# Fitting a nanobody to a DUF86 domain-containing protein

The site on this DUF86 domain-containing protein poses a mixed chemical problem. It is built mostly from helices, and its nonpolar side chains lie among acidic, basic and neutral polar ones. Covering nonpolar surface is generally favorable, but stripping water from a polar group costs energy unless that group finds a new partner.

Target sequence: MKDDRIYFGHILEATNKILTYTTAGYENFAGDSKTQDAVIRNFEIIGEAAGKISDVARLQYPEMPWKAVIGLRNILIHDYAGVDLNRVWDIIKNHLPSLKATVEKILHN

Starting nanobody sequence: QVQLVESGGGLVQAGGSLRLSCAASGFTFSKAAMGWYRQAPGKQRELVAAILWFYYEEYGDSVKGRFTISRGNAKNTVYLQMNSLSVEDTAVYYCARYRNPFVDNPTPGEVDYWGQGTQVTVSS

The two are predicted to dock like this:
């Protein structure tokens, strides 16, 4: 739907914020609770926006890991309460760049 | 060469617990989606648990609430914690790597590498 591109835009914007907030590296991230909170909030935004994307668009872009992206809020809230900053960092380093590339491709048409 | 080596299987009394490990090598483990499957005699191989992109976890219906999948990226290892075991959990348990790291439906057809399996036997 036409609203789907808006939500893809929100995903990209939140992804870029996470990457920007974490450019100083793991030790800066692990030592700064304000940065940690901002990162977690933007992951929640990504999951929320992905959940609003239509089923039609999800079928059109099967290269997106829809279950995982939509579930980000639940995954992070549960594990963040248990405190595994290494998991969050691993997501930023090893998973998030692929999400960015996928969403950029979708928006570029 | 991809290798998946399971360990931790064995004989356990009903109600007990076991923890399976799968040591992985030959690929970038931190970017891979991984799973555990099991096969009992006379049955088809079925999903036990998968840990997918963004650490999303999926479980087979018969093990929800009793089994927990996890990964230790520093050790290139995926784990399966099995609690409250019953005779129906007796099977060979297989570690699996998915062809597509973004797999949404972790069916056996999505697996490109299987471990050799480790036997779990639950006695009453």
């Amino acid at each position: 739907m036409k609203d789907d591109r808006i939500y893809f835009g929100h995903i990209l914007e939140a992804t870029n914020k996470i990457l920007t907030y974490t450019t100083a590296g793991y030790e800066n991230f692990a030592g700064d609770s304000k940065t940690q909170d901002a990162v977690i909030r933007n992951f929640e935004i990504i999951g929320e926006a992905a959940g609003k994307i239509s089923d039609v668009a999800r079928l059109q872009y099967p290269e997106m890991p829809w279950k995982a992206v939509i579930g980000l809020r639940n995954i992070l809230i549960h594990d963040y309460a248990g405190v595994d900053l290494n998991r969050v960092w691993d997501i930023i380093k090893n998973h998030l760049p692929s999400l960015k590339a996928t969403v950029e491709k979708i928006l570029h048409n | 060469q991809v290798q998946l080596v399971e360990s931790g299987g064995g004989l356990v009394q009903a109600g007990g617990s076991l923890r399976l490990s799968c040591a992985a090598s030959g690929f970038t483990f931190s970017k891979a989606a991984m799973g555990w499957y099991r096969q009992a005699p006379g049955k088809q191989r079925e999903l036990v648990a998968a840990i997918l992109w963004f650490y999303y976890e999926e479980y087979g219906d018969s093990v929800k609430g009793r089994f927990t999948i996890s990964r230790g990226n520093a050790k290139n290892t995926v784990y399966l914690q099995m609690n409250s075991l019953s005779v129906e959990d007796t099977a060979v348990y297989y570690c699996a790597r998915y062809r597509n790291p973004f797999v949404d439906n972790p069916t056996p057809g999505e697996v490109d590498y299987w471990g050799q399996g480790t036997q779990v036997t639950v006695s009453s």

All structures and binding effects described here are computed, not measured. Residues are numbered sequentially along each chain, not by an antibody scheme, and the CDRs are the nanobody's variable loops. Each design adds one mutation to the parent, meaning the best design so far, and is compared with it.

## Design 1: F54→L

Problem: What happens when leucine replaces the aromatic ring at binder position 54, in CDR2?

Solution: Predicted binding is essentially unchanged, and the parent keeps F54. The ring lies against target residues A68, V69, L72, I91, H95 and L99. Leucine gives up I91 and L99 but retains the rest, along with the backbone hydrogen bond to H95. Binder Y55 loses touch with target H95, while binder W53 gains a hydrogen bond to it and reaches target L99, so gains may offset losses.

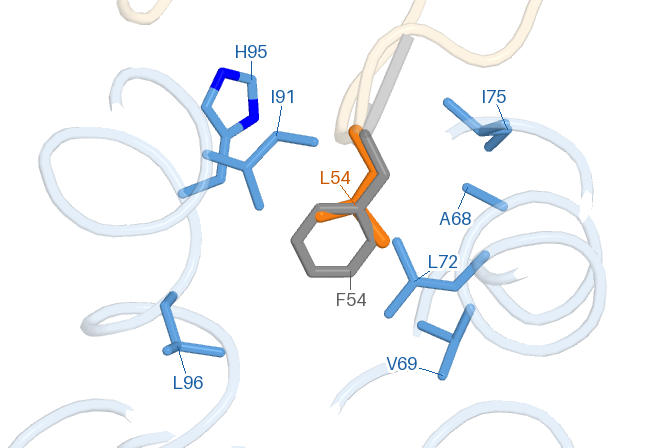
F54→L among target A68, V69, L72, I91 and H95, with the old side chain gray, the new one orange and target residues blue. In every panel, a dashed line is a polar contact in that particular model; some don't hold up in repeat predictions, and the text doesn't count them.

## Design 2: Y55→R

Problem: How does arginine fare in place of the CDR2 tyrosine Y55?

Solution: It is predicted to weaken binding greatly, so Y55 stays. The tyrosine contacts target R87, D90, I91 and H95 and hydrogen-bonds to D90. The variant cannot be placed reliably on the target, leaving its contacts unknown. Although arginine could in principle pair with D90, repulsion from R87 is a plausible cause.

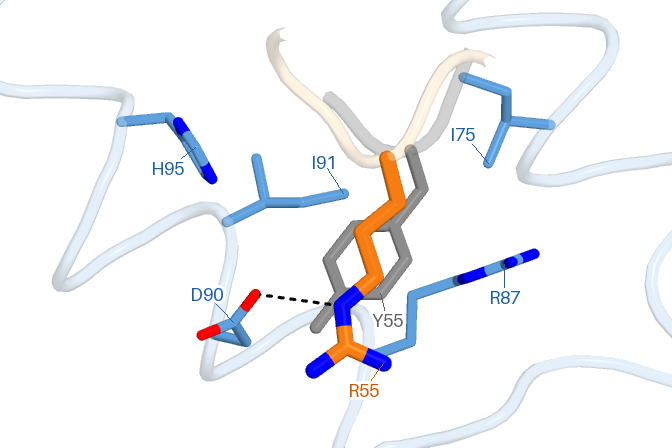
Y55→R shown with target R87, D90, I91 and H95.

## Design 3: W53→F

Problem: What follows from shrinking the CDR2 tryptophan W53 to phenylalanine?

Solution: Predicted affinity increases, and this design becomes the parent. Tryptophan touches target P65 and H95. Phenylalanine keeps both and also reaches target A68 and L99. The smaller ring probably settles more easily into this largely nonpolar patch, a reminder that a bigger side chain need not make fuller contact.

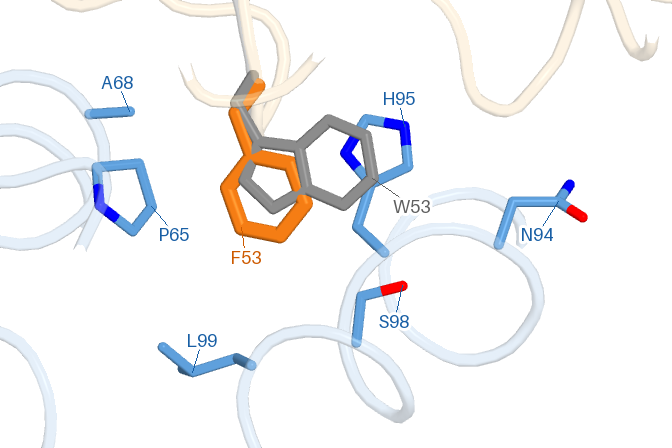
W53→F beside target P65, A68, H95 and L99.

## Design 4: K31→R

Problem: Does it matter whether CDR1 position 31 carries lysine or arginine?

Solution: Predicted binding is about the same, and K31 is retained. Both side chains are long and positively charged, and both rest against target N94. Arginine's guanidinium group offers extra hydrogen-bond donors, but it finds no new partner here.

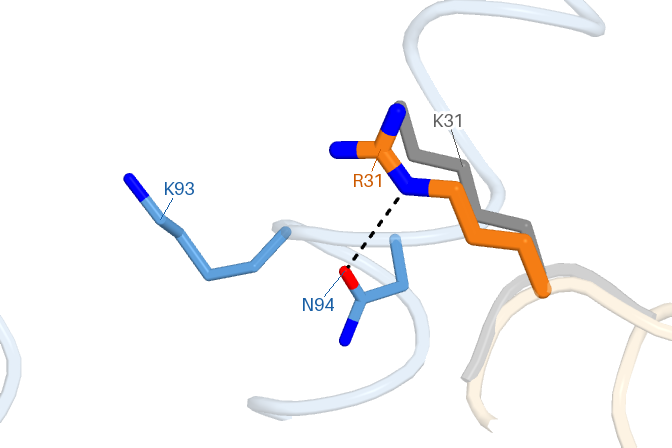
K31→R next to target K93 and N94.

## Design 5: D104→W

Problem: What is the effect of exchanging the CDR3 aspartate D104 for tryptophan?

Solution: Predicted affinity decreases sharply, and the mutation is dropped. D104 sits against target P65 and K67, hydrogen-bonds to the backbone of target W66 and K67, and bonds to K67 through its own backbone too. Tryptophan trades all of this for contact with W66. A compact carboxylate suits backbone NH groups, and the bulky indole probably cannot fill that role.

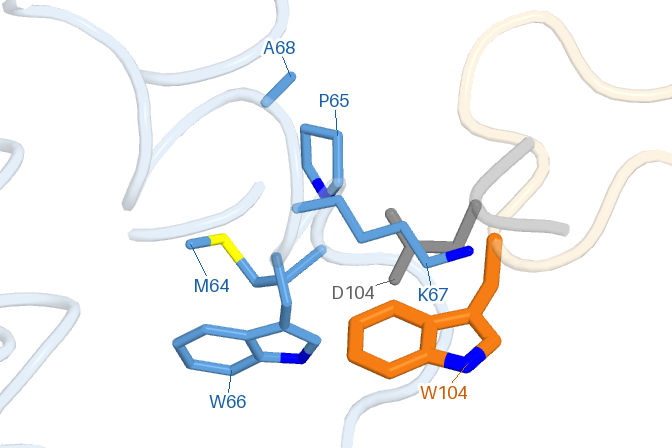
D104→W alongside target P65, W66 and K67.

## Design 6: N105→D

Problem: How does the design respond when CDR3 residue N105 becomes a negatively charged aspartate?

Solution: Predicted affinity holds roughly steady, so N105 remains. Asparagine only grazes target K67, and aspartate does likewise. Opposite charges attract, but no salt bridge appears, perhaps because the position is too peripheral.

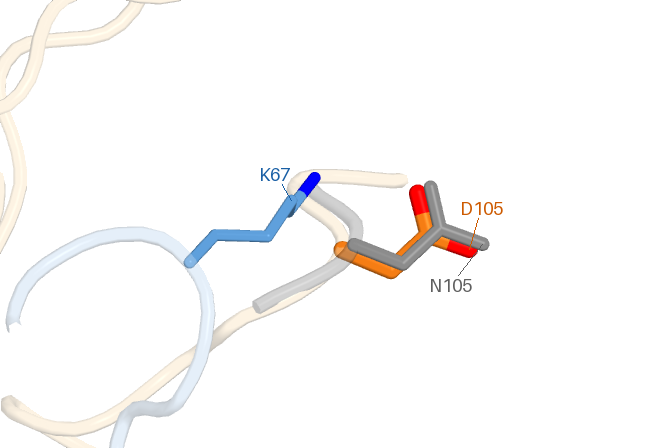
N105→D near target K67.

## Design 7: F54→N

Problem: What does asparagine do in place of F54 in CDR2?

Solution: Predicted binding is greatly reduced, and the parent stands. F54 covers a nonpolar cluster that includes target A68, V69, L72, I91 and L99, whereas the variant yields no trustworthy bound structure. A small polar amide would probably pay to shed its water here and find few hydrogen-bond partners in return.

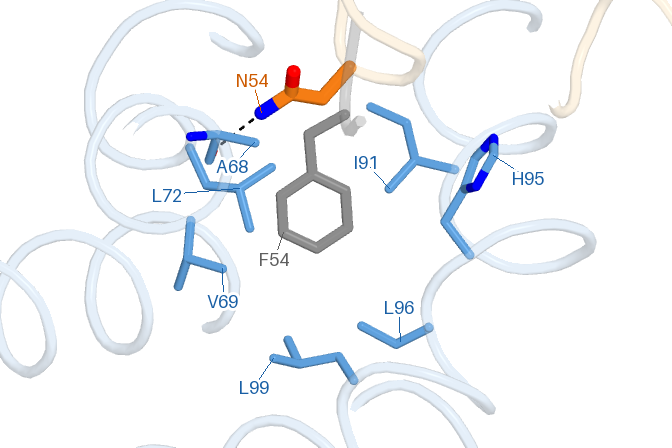
F54→N shown with target A68, V69, L72, I91, H95 and L99.

## Design 8: S30→T

Problem: What comes of adding a methyl group to CDR1 residue S30, making it threonine?

Solution: The mutation is predicted to leave binding much as it is, and is not kept. Serine makes a backbone hydrogen bond to target H95, while threonine only brushes target D90, N94 and H95. Losing that bond at no evident cost suggests that it contributes little.

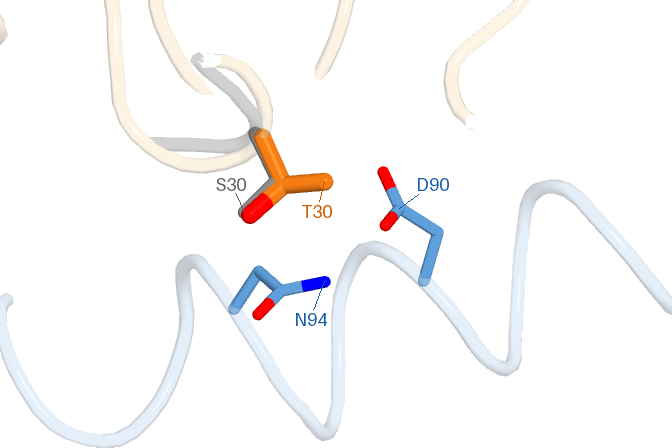
S30→T near target D90 and N94.

## Design 9: F54→L

Problem: With phenylalanine now at binder position 53, how does leucine fare at position 54?

Solution: It is predicted to strengthen binding, and the new parent carries both F53 and L54. Leucine again keeps target A68, V69, L72 and H95, including the backbone hydrogen bond, and releases I91 and L99. Binder F53 gains contact with target S98, while binder D104 loses its bond to the target W66 backbone.

These contacts do not fully explain the gain. Because the same mutation is neutral beside W53, the neighboring side chains probably influence each other's fit. A result on one parent need not hold on another.

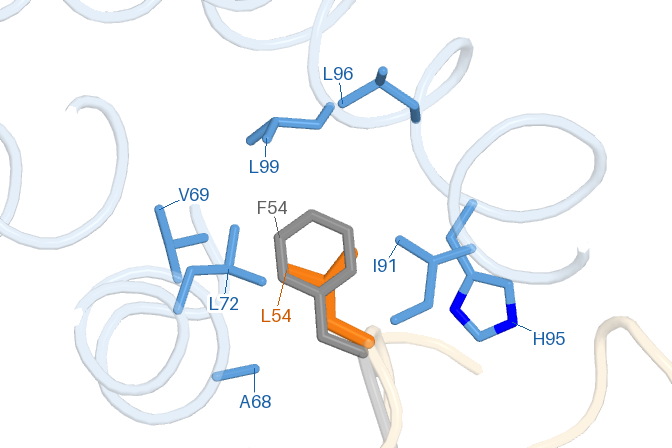
F54→L among target A68, V69, L72, I91, H95 and L99.

## Design 10: Y56→Q

Problem: What results when glutamine takes the place of Y56 in CDR2?

Solution: Predicted affinity falls steeply, so Y56 is kept. Tyrosine lies against target K67 and A68, but glutamine reaches only A68. Binder D104 also loses its backbone hydrogen bond to target K67, although it regains the bond to target W66. The ring may provide a broad face for the lysine's hydrocarbon stem that a flexible amide cannot match.

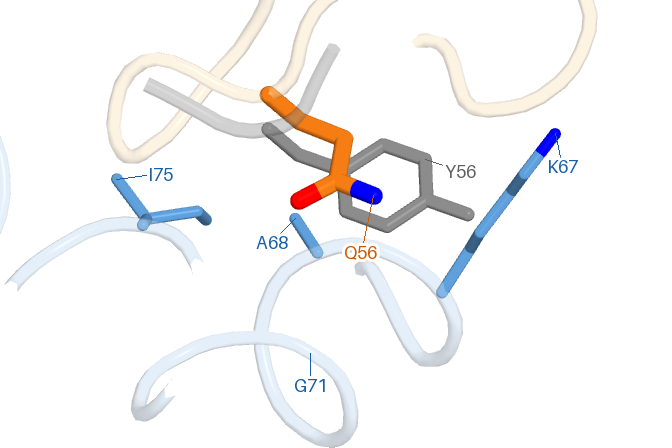
Y56→Q beside target K67, A68, G71 and I75.

## Design 11: F53→I

Problem: How does branched, aliphatic isoleucine compare with phenylalanine at CDR2 position 53?

Solution: Predicted binding is nearly unchanged, and F53 stays. Isoleucine holds target P65 and H95 but lets go of A68, S98 and L99. Other binder residues may compensate: K31 meets target N94, F102 reaches target L99, and D104 bonds to the target W66 backbone. An aromatic ring therefore seems optional here.

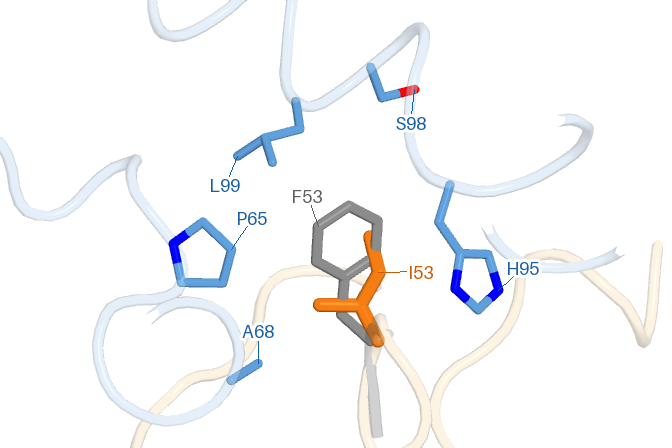
F53→I with target P65, A68, H95, S98 and L99.

## Design 12: F102→K

Problem: What happens when the CDR3 phenylalanine F102 becomes lysine?

Solution: Predicted binding is improved, and K102 joins the parent. Phenylalanine leans on target P65 and S98. Lysine still contacts P65 and forms hydrogen bonds to target S98 and T102. Its hydrocarbon stem and amino tip plausibly suit a spot where proline adjoins hydroxyl groups. Elsewhere, binder D104 recovers its bond to the target W66 backbone, while binder F53 and Y55 lose contact with target A68 and H95, respectively.

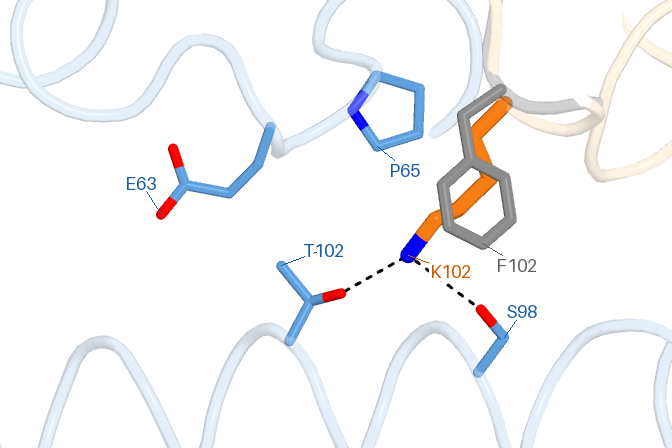
Binder F102→K beside target E63, P65, S98 and T102.

## Design 13: P106→W

Problem: What is the result of substituting tryptophan for the CDR3 proline P106?

Solution: The mutation is predicted to weaken binding severely and is not carried forward. Proline makes only glancing contact with target K67, and the variant's placement is too uncertain to interpret, so contacts do not explain the loss. Proline's constrained backbone may shape the loop that presents binder D104, or tryptophan may simply be too large.

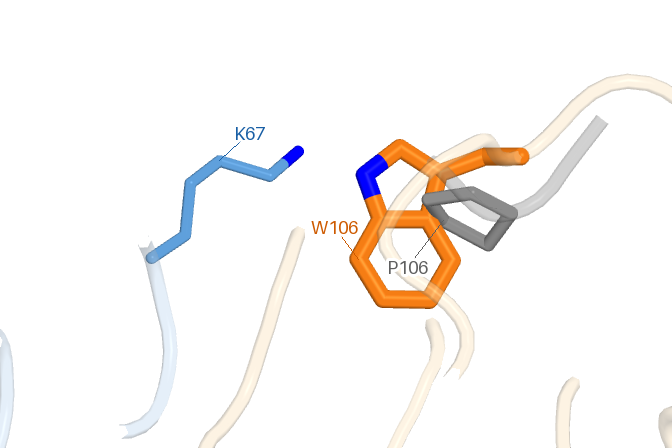
P106→W near target K67, with the variant overlaid on the parent's pose.

## Design 14: S30→L

Problem: How does a larger, nonpolar leucine perform in place of S30 in CDR1?

Solution: Predicted affinity hardly moves, and serine remains. In this parent, S30 only skims target D90, N94 and H95. Leucine settles against N94 and makes a backbone hydrogen bond to H95. Together with the threonine result, this suggests a tolerant edge position where contacts come and go with little consequence.

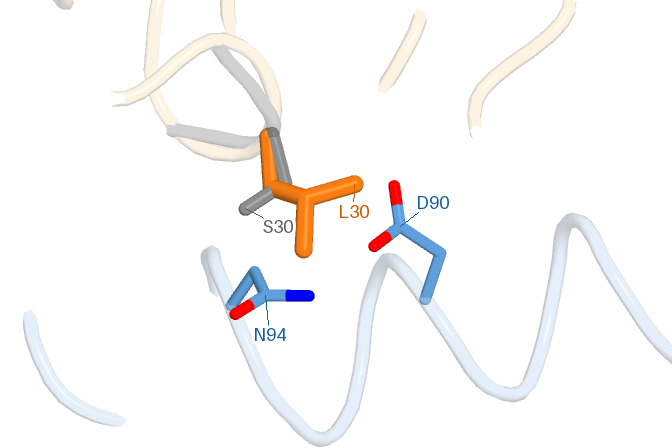
S30→L next to target D90 and N94.

## Design 15: Y56→I

Problem: What does isoleucine do in place of the CDR2 tyrosine Y56?

Solution: Predicted binding is strongly reduced, so the parent keeps Y56. Tyrosine here contacts target K67, A68 and G71. Isoleucine retains A68 and G71 and adds target I75, but leaves K67. Renewed contacts of binder F53 with target A68 and binder Y55 with target H95 do not make up the difference. Glutamine also loses K67, which suggests that this contact matters more than nonpolar character alone.

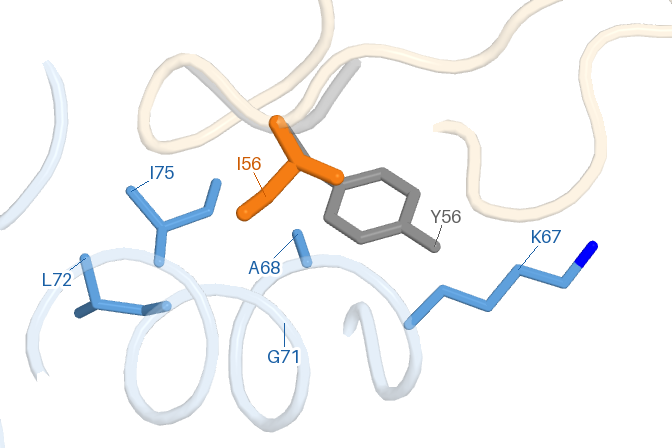
Y56→I among target K67, A68, G71, L72 and I75.

## Design 16: Y55→E

Problem: What follows when negatively charged glutamate replaces Y55 in CDR2?

Solution: Predicted binding is effectively unchanged, and Y55 is retained. Tyrosine contacts target R87, D90 and I91, with a hydrogen bond to D90. Glutamate keeps I91 and forms a salt bridge and a backbone hydrogen bond with R87, but brings its charge close to the likewise negative D90. Binder S30 gains a hydrogen bond to target N94, while binder L54 loses its backbone bond to target H95. These effects may roughly cancel, and the contrast with arginine suggests that the sign of the charge matters.

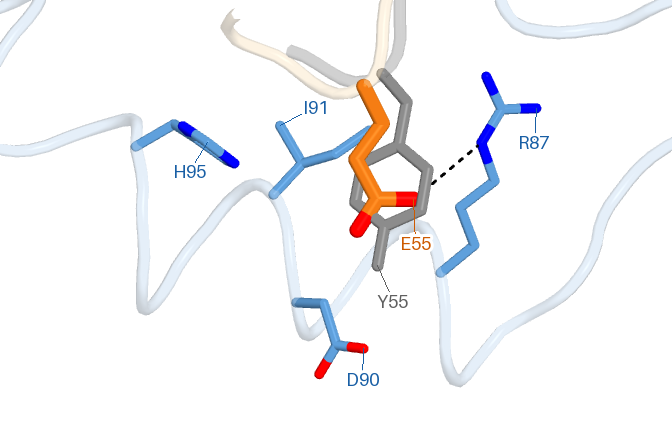
Y55→E with target R87, D90, I91 and H95.

## The final design

The best design overall is Design 12, which combines W53→F, F54→L and F102→K. Its predicted binding is far stronger than that of the starting nanobody, and its interface is modelled with confidence.

Final sequence: QVQLVESGGGLVQAGGSLRLSCAASGFTFSKAAMGWYRQAPGKQRELVAAILFLYYEEYGDSVKGRFTISRGNAKNTVYLQMNSLSVEDTAVYYCARYRNPKVDNPTPGEVDYWGQGTQVTVSS

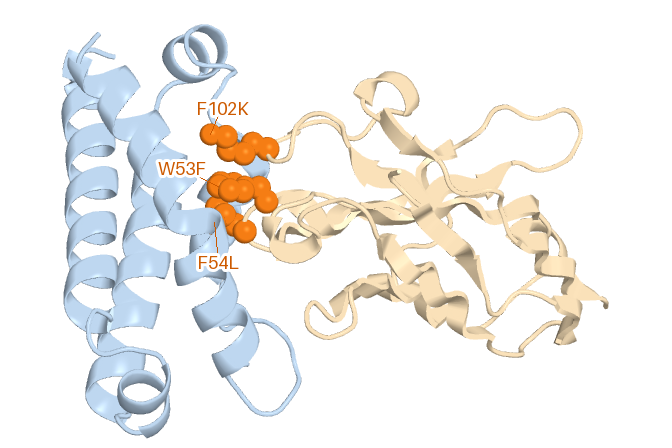
The whole final complex, with the target pale blue, the binder pale orange and the side chains from W53→F, F54→L and F102→K as orange spheres.

## What this target wants from a binder

The predictions favor an interface carried by CDR2 and CDR3, with moderately sized nonpolar side chains at its center. At binder position 53, facing target P65 and H95, phenylalanine is preferred to tryptophan, and isoleucine does about as well as phenylalanine. With F53 in place, leucine at position 54 best suits target A68, V69 and L72 among the residues tried.

Around that center, they favor binder Y56 against target K67, binder D104 bonded to the backbone of target W66 and K67, and binder K102 reaching target S98 and T102. Binder position 55 accepts tyrosine or glutamate beside target R87. The final model also has a salt bridge from binder E58 to target K67 and a hydrogen bond from binder framework residue N73 to target D90, though neither position is varied.

The mutations tried at binder positions 30, 31 and 105 make little predicted difference. The predictions argue against a small polar residue at 54, arginine at 55, giving up the ring at 56, and tryptophan in place of D104 or P106.